Designing a minibinder for a DUF6794 domain

A surface that mixes oily side chains with charged ones poses a chemical problem: a binder must cover the former without stranding the latter away from water. This site on a DUF6794 domain-containing protein from Methylococcaceae is such a surface. All structures and binding outcomes here were computed, not measured.

Target sequence: MTKNWTDLFQQHAKPPESLDEAIERLMSILDDEQKTAIAAMREEDLIDLHFGLGMAIRNAFGLHDPNSKLLASCNCIHPDDASRAIINKLWSRLKYDG

Starting 81-residue minibinder: SPLVVLFDLFLEIFESLPPVTPETIREMERAREQMRISFERYYRRIPPSDEAARERLAEEYEERSEKMEALVEELEERARQ

Here is the predicted structure of the unmutated complex.
């Protein structure tokens, strides 16, 4: 049900410190139907994810902290740019790795 | 439709949020507007001759839009307490 997102938001685990680690966490949370739907998206439509999934990434992965190692790993200063990079990488991983 | 799965993902995420702030409410309202924009884009991609597919998408969108609106109202009420 929604247990995976609750665990993500309410766990006291440290946020991922690299882009690859962030992708692995998202892969463990998303179910097969969700992965299939994201993989089927056109690149131009990925903005649709910004306000839902992107918001979850920004908040749960601590991207509002300017000292975030994940921000640095994404080569980003702004949380919006980092979440976009993470979503694009996730989409690419799902689209081409099957 | 992949859009319906994405709408359900949004609902999952917002139902799981910790106690909300006014900023969280504004983000949810922006997500509702994006749902409408996304719905219109996908609706236009369905051929007009496929009335059943168009009607089905509209019904699925309306159902989820109503659920999101109700969730926002519930969270606003809890924020006042």
């Amino acid at each position: 049900m929604t247990k995976n997102w609750t665990d993500l938001f309410q766990q006291h685990a440290k946020p991922p410190e690299s882009l690859d680690e962030a992708i692995e966490r998202l892969m463990s949370i998303l179910d097969d139907e969700q992965k299939t739907a994201i993989a089927a998206m056109r690149e131009e439509d990925l903005i649709d994810l910004h306000f839902g999934l992107g918001m979850a990434i920004r908040n749960a992965f601590g991207l509002h902290d300017p000292n975030s190692k994940l921000l640095a790993s994404c080569n980003c200063i702004h949380p919006d740019d980092a979440s976009r990079a993470i979503i694009n990488k996730l989409w690419s991983r799902l689209k081409y790795d099957g | 439709s992949p859009l319906v799965v994405l709408f359900d993902l949004f609902l999952e995420i917002f139902e799981s949020l910790p106690p909300v702030t006014p900023e969280t409410i504004r983000e949810m309202e922006r997500a509702r507007e994006q749902m409408r924009i996304s719905f219109e884009r996908y609706y236009r991609r369905i051929p007009p001759s496929d009335e059943a597919a168009r009607e089905r998408l509209a019904e699925e969108y309306e159902e989820r839009s109503e659920k999101m609106e109700a969730l926002v109202e519930e969270l606003e009420e809890r924020a006042r307490q």

The binder's first helix lay across target W5, L30, M41 and L49, while its second faced target F51 and the acidic E44, D45 and D48. Substitutions always refer to the binder.

The first design combined L6I and E15R in the first helix. L6 touched target M41 and L49; E15 had no lasting partner. The predicted consequence was stronger binding, and this became the running best. I6 kept both contacts and R15 made none, but binder E12 gained a salt bridge to target K3, and binder S16 a backbone hydrogen bond to target T6. The benefit may have been indirect.

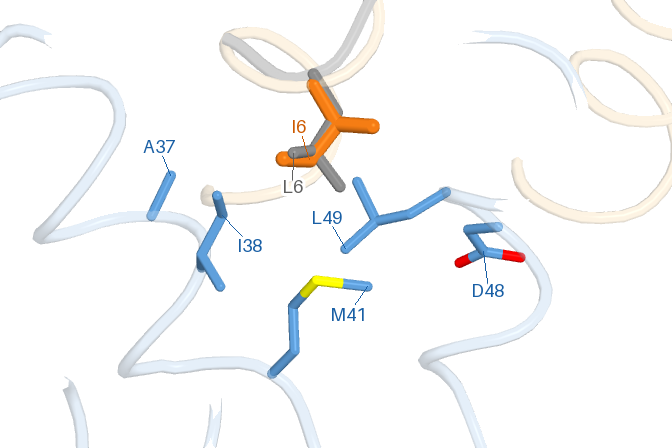
L6I near target M41 and L49, with the old side chain gray, the new one orange and target residues blue. These views use one predicted model apiece and draw its polar contacts as dashes; only those that persist from model to model count as bonds in the text.

Next came S38R and R41G in the second helix. S38 hydrogen-bonded to target D48, and R41 formed salt bridges with target D45 and D48. With these substitutions, the complex was expected to be far less stable. G41 lost contact, while R38 reached both acids but sat near the positive target R42, suggesting that a relocated arginine was a poor replacement.

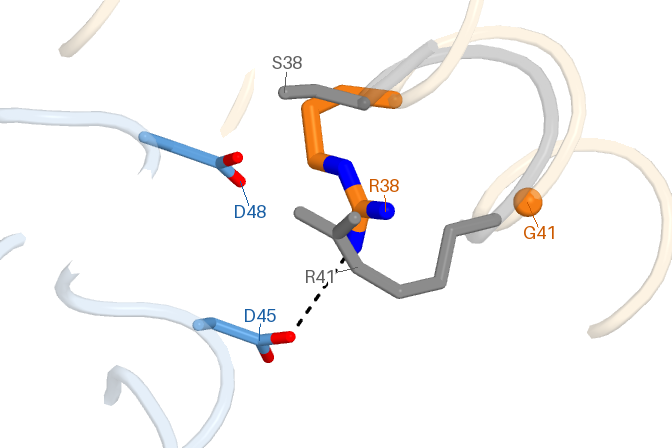
S38R and R41G beside target D45 and D48.

Another design carried I6A, E12A, I13V and Q34T. On the target, I6 met M41 and L49; E12 met T2, K3, W5 and Q34; I13 met W5 and L53; and the binder's own Q34 met D48 and F51. Affinity was estimated to be far below the running best's. The smaller replacements lost the polar bonds and much of the original packing, either of which could have mattered.

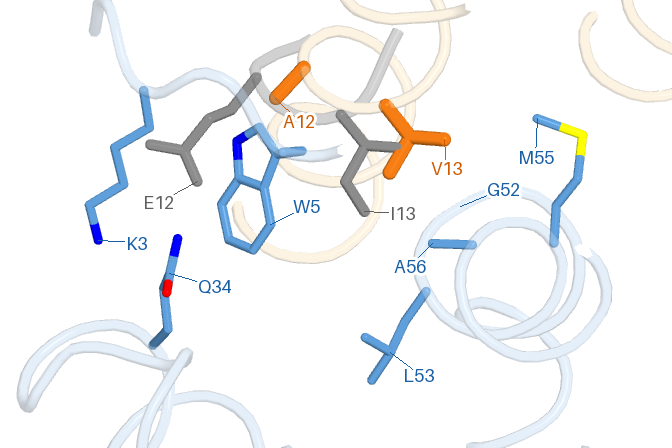
E12A and I13V with target K3, W5, Q34 and L53.

E12L and A31S changed the glutamate that hydrogen-bonded to target W5 and Q34 and an alanine that grazed target F51. The computed result was much weaker binding. S31 bonded to F51's backbone, but L12 offered only packing against target T2 and W5, probably too little to replace a carboxylate.

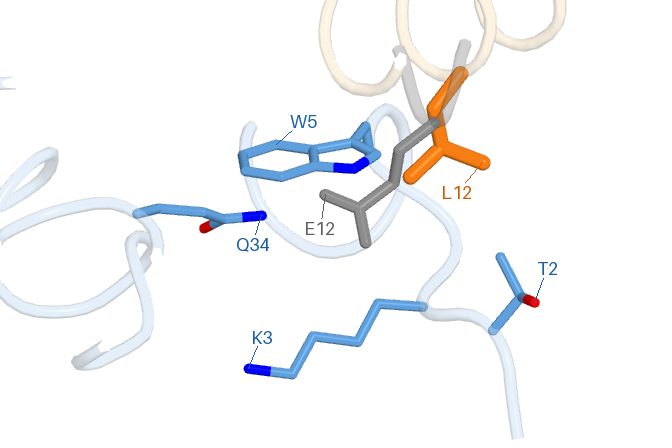
E12L with target T2, K3, W5 and Q34.

L3K came with R45T. L3 brushed target D48, while R45 paired with target E44 and D45 despite lying near target R42. The modelled complex became less stable. The new lysine formed a salt bridge with D48, but T45 had no steady partner, so the new pairing apparently did not repay the loss.

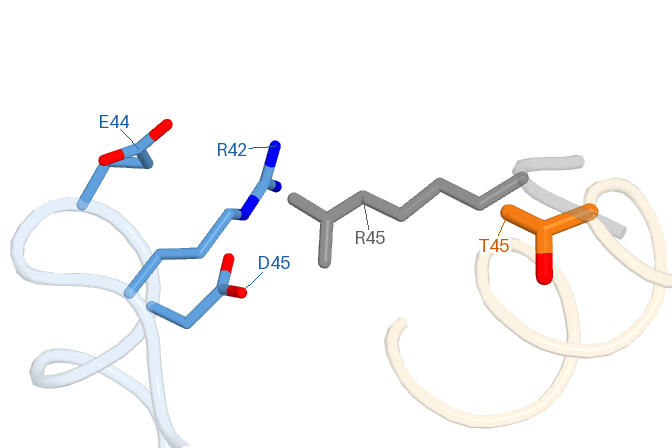
R45T near target R42, E44 and D45.

F10D, E12I, S38R and R45Y were tried together. F10 rested on target L49 and G52; the others made the polar contacts already described. Estimated affinity fell far below that of the running best. R38 paired with target D48, but D10, I12 and Y45 made little contact. Lost bonds and a new acid near D48 were both plausible causes.

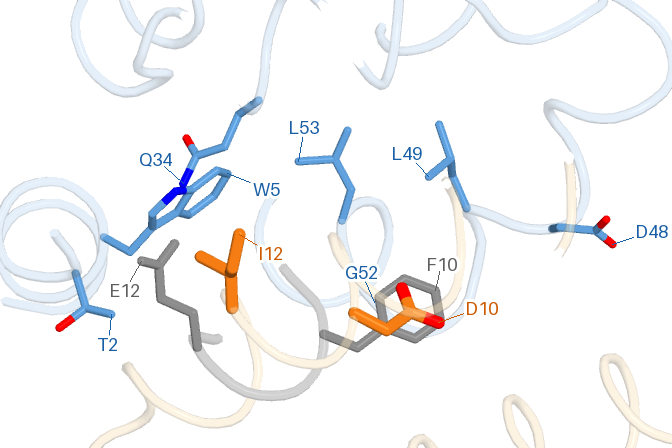
E12I and F10D with target W5, Q34, D48 and L49.

E27D and R45K both preserved charge in the second helix. E27 touched target M55, and R45 bridged target E44 and D45. The predicted effect was weaker binding. D27 kept M55 and paired with target R58, whereas K45 lost both acids and remained near target R42. Arginine's reach and broad charged tip may have mattered.

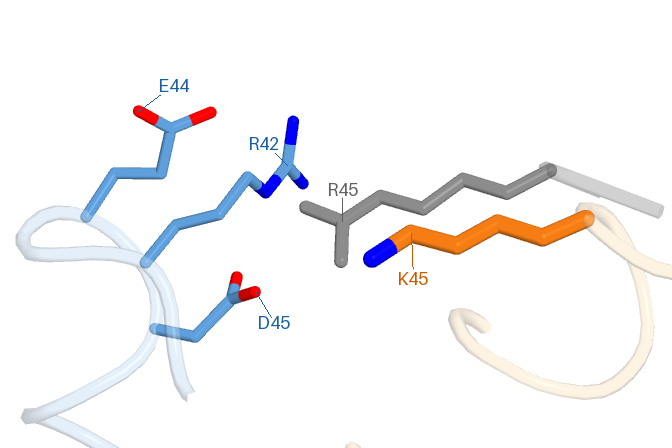
R45K near target R42, E44 and D45.

L9F, F10K, I13F and S16F remodelled the first helix. On the target, L9 touched W5 and L30, F10 touched L49 and G52, I13 touched W5 and L53, and S16 lay along N4 to T6. The resulting complex was expected to be far less stable. All three phenylalanines found packing and K10 bonded to the backbone of target D48, yet binder E12 lost its salt bridge. The added bulk perhaps displaced the helix.

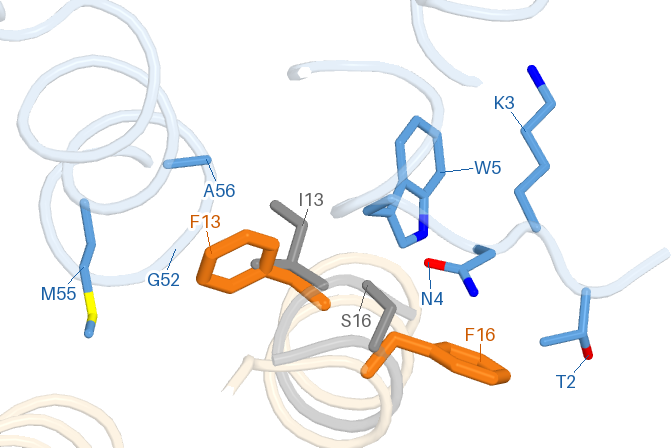
I13F and S16F with target K3, N4, W5 and A56.

L9Y and A31E replaced the leucine against target W5 and L30 and the alanine beside target F51. Affinity was estimated to be far lower than the running best's. No reliable bound arrangement emerged, so contacts could not explain the result.

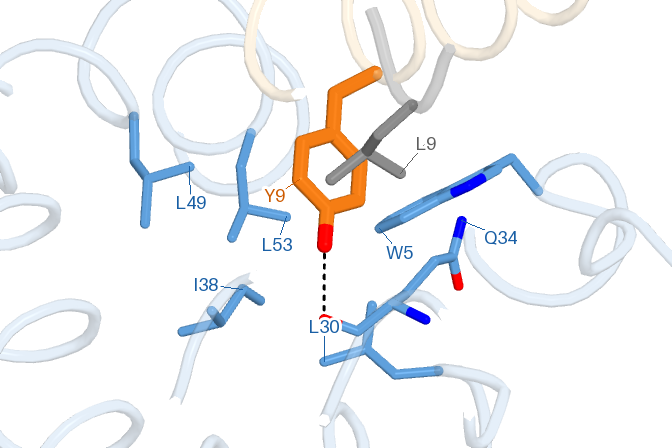
L9Y among target W5, L30, Q34 and L53.

E12D shortened the glutamate linking target K3, W5 and Q34, while I13L reshaped its neighbor on target W5 and L53. The consequence was weaker predicted binding. L13 kept its partners and added target G52, but D12 merely touched W5, suggesting that aspartate was too short for the polar bonds.

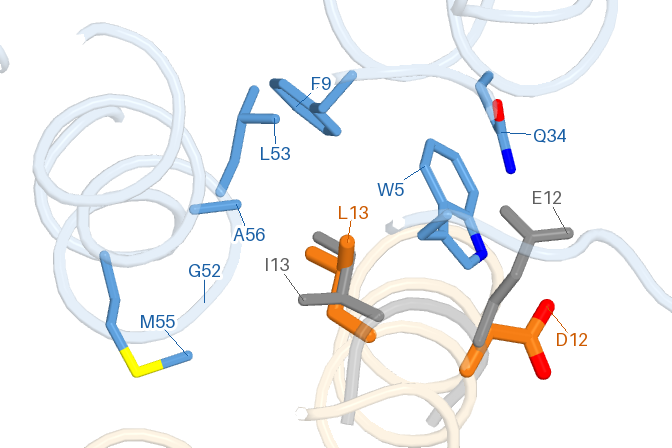
I13L and E12D with target W5, Q34, G52 and L53.

E12R reversed that glutamate's charge, and F14N replaced a ring lying on target G52 and M55. With both, the modelled complex was far less stable. Neither new side chain made more than glancing contact. Arginine could not pair with target K3, and the lost ring probably added to the cost.

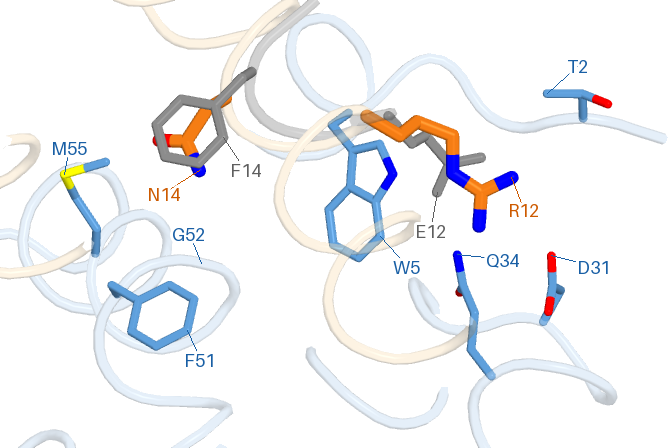
E12R and F14N with target W5, Q34, G52 and M55.

F10M and A31I altered the ring on target L49 and G52 and the alanine by target F51. Estimated affinity was far below the running best's. M10 only skimmed the surface, I31 pressed on F51, and binder E12 lost its salt bridge. A larger residue at position 31 may have disturbed the fit, though its effect was not isolated.

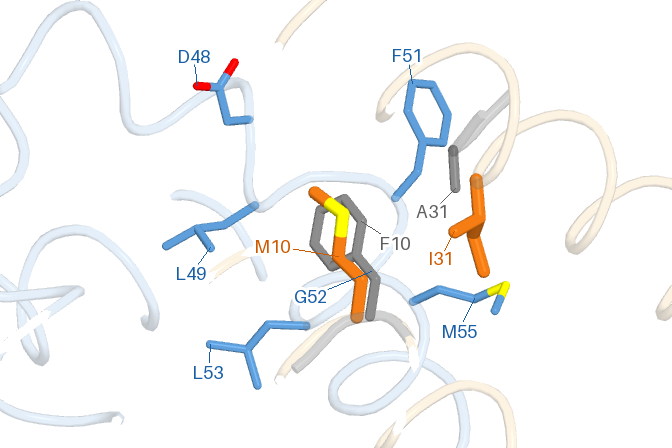
F10M and A31I with target L49, F51 and G52.

L17Q changed a loop residue touching target M55, and S38G replaced the serine bonded to target D48. The predicted result was stronger binding, and both were carried forward. Q17 settled against target F9. G38 scarcely reached D48, but binder Q34 and M35 gained packing on target I47 and D48, respectively, perhaps because the second helix could sit closer.

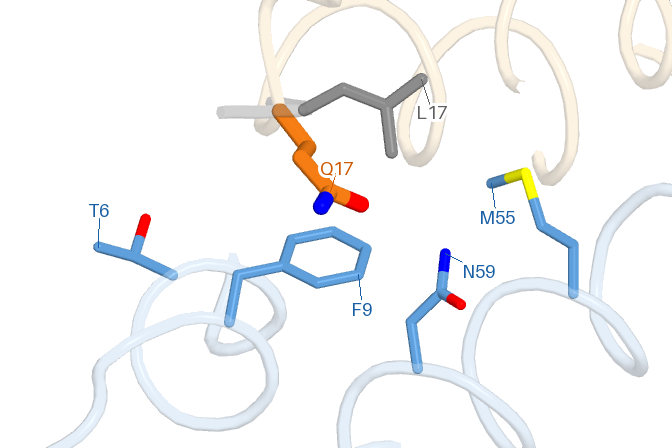
L17Q near target F9 and M55.

F14L and R30G trimmed side chains that covered target G52 and M55, and target F51, respectively. The complex was then expected to be less stable than the new running best. L14 only grazed M55 and G30 hardly met F51, consistent with poorer coverage of this oily patch.

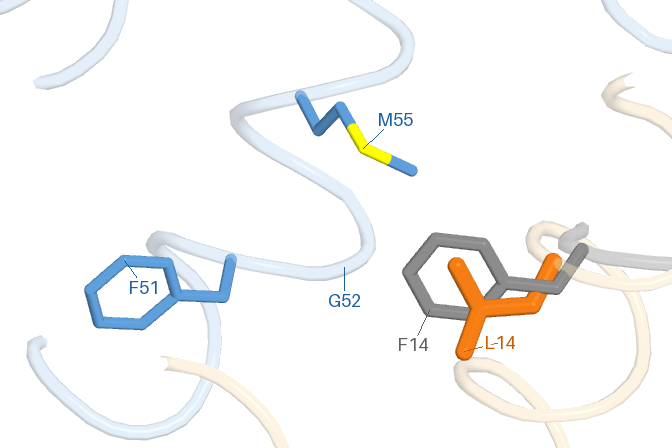
F14L beside target F51, G52 and M55.

E12Q and R45K revisited the residues paired with target K3 and with target E44 and D45. Affinity was estimated to be far lower than the running best's. Q12 retained hydrogen bonds to target W5 and Q34, but both positions lost their salt bridges. Hydrogen bonding alone was apparently insufficient.

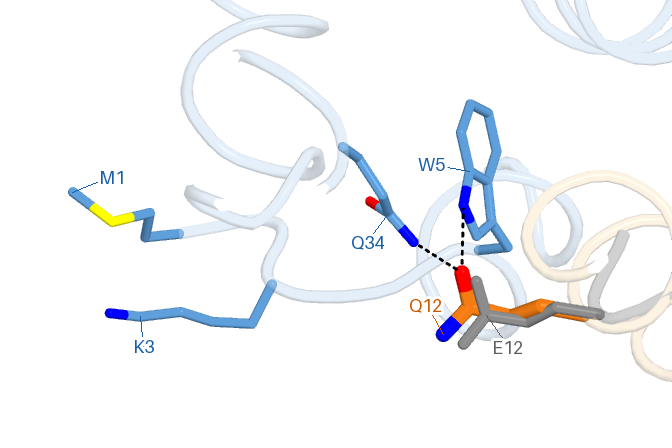
E12Q with target K3, W5 and Q34.

P2V, F10T, E23D and E66A spanned all three helices. P2 touched target A37 and F10 touched target L49 and G52, while neither glutamate had a steady partner. The computed consequence was stronger binding, and all four were kept. V2 held A37 and T10 made little contact, but binder F14 shifted onto target F51, binder I6 reached target D48, and binder Y42 hydrogen-bonded to target D45. A smaller residue at position 10 may have let its neighbors resettle, although no single substitution could be credited.

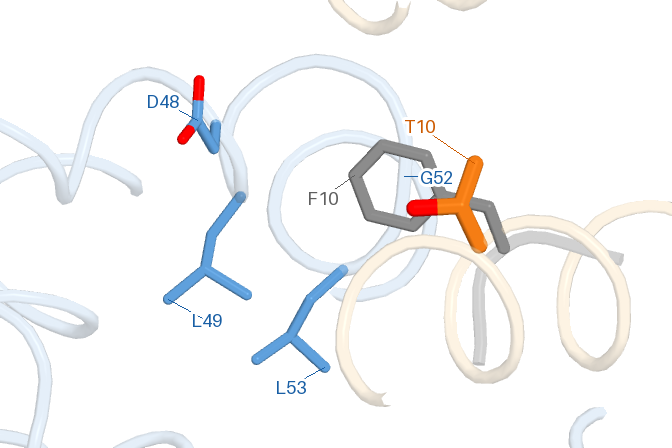
F10T with target D48, L49, G52 and L53.

That design was the best overall, with far better predicted binding than the start and a confidently modelled interface. It carried P2V, L6I, F10T, E15R, L17Q, E23D, S38G and E66A.

Its sequence: SVLVVIFDLTLEIFRSQPPVTPDTIREMERAREQMRIGFERYYRRIPPSDEAARERLAEEYEERSAKMEALVEELEERARQ

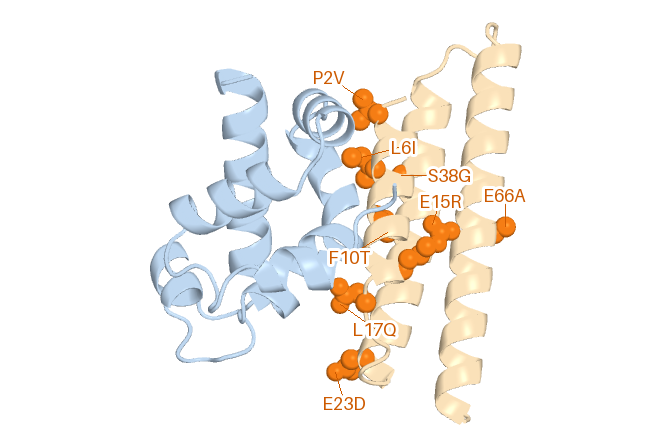
The whole final complex, with the target pale blue, the binder pale orange and side chains that differ from the start as orange spheres.

The predictions favored polar anchors around a hydrophobic center. One anchor was glutamate at binder position 12, reaching target K3, W5 and Q34; every design that replaced it fared worse, though always alongside other substitutions. The other was arginine at 41 and 45, facing target E44, D45 and D48. Between them, the favored binder had aliphatic side chains at 6, 9 and 13, phenylalanine at 14 against target F51 and M55, and small residues at 16, 31 and 38. Position 10 did not require a ring. The predictions argued against adding bulk around target W5, stripping the cover from target F51, or assuming that a side chain of the same charge could stand in for an anchor.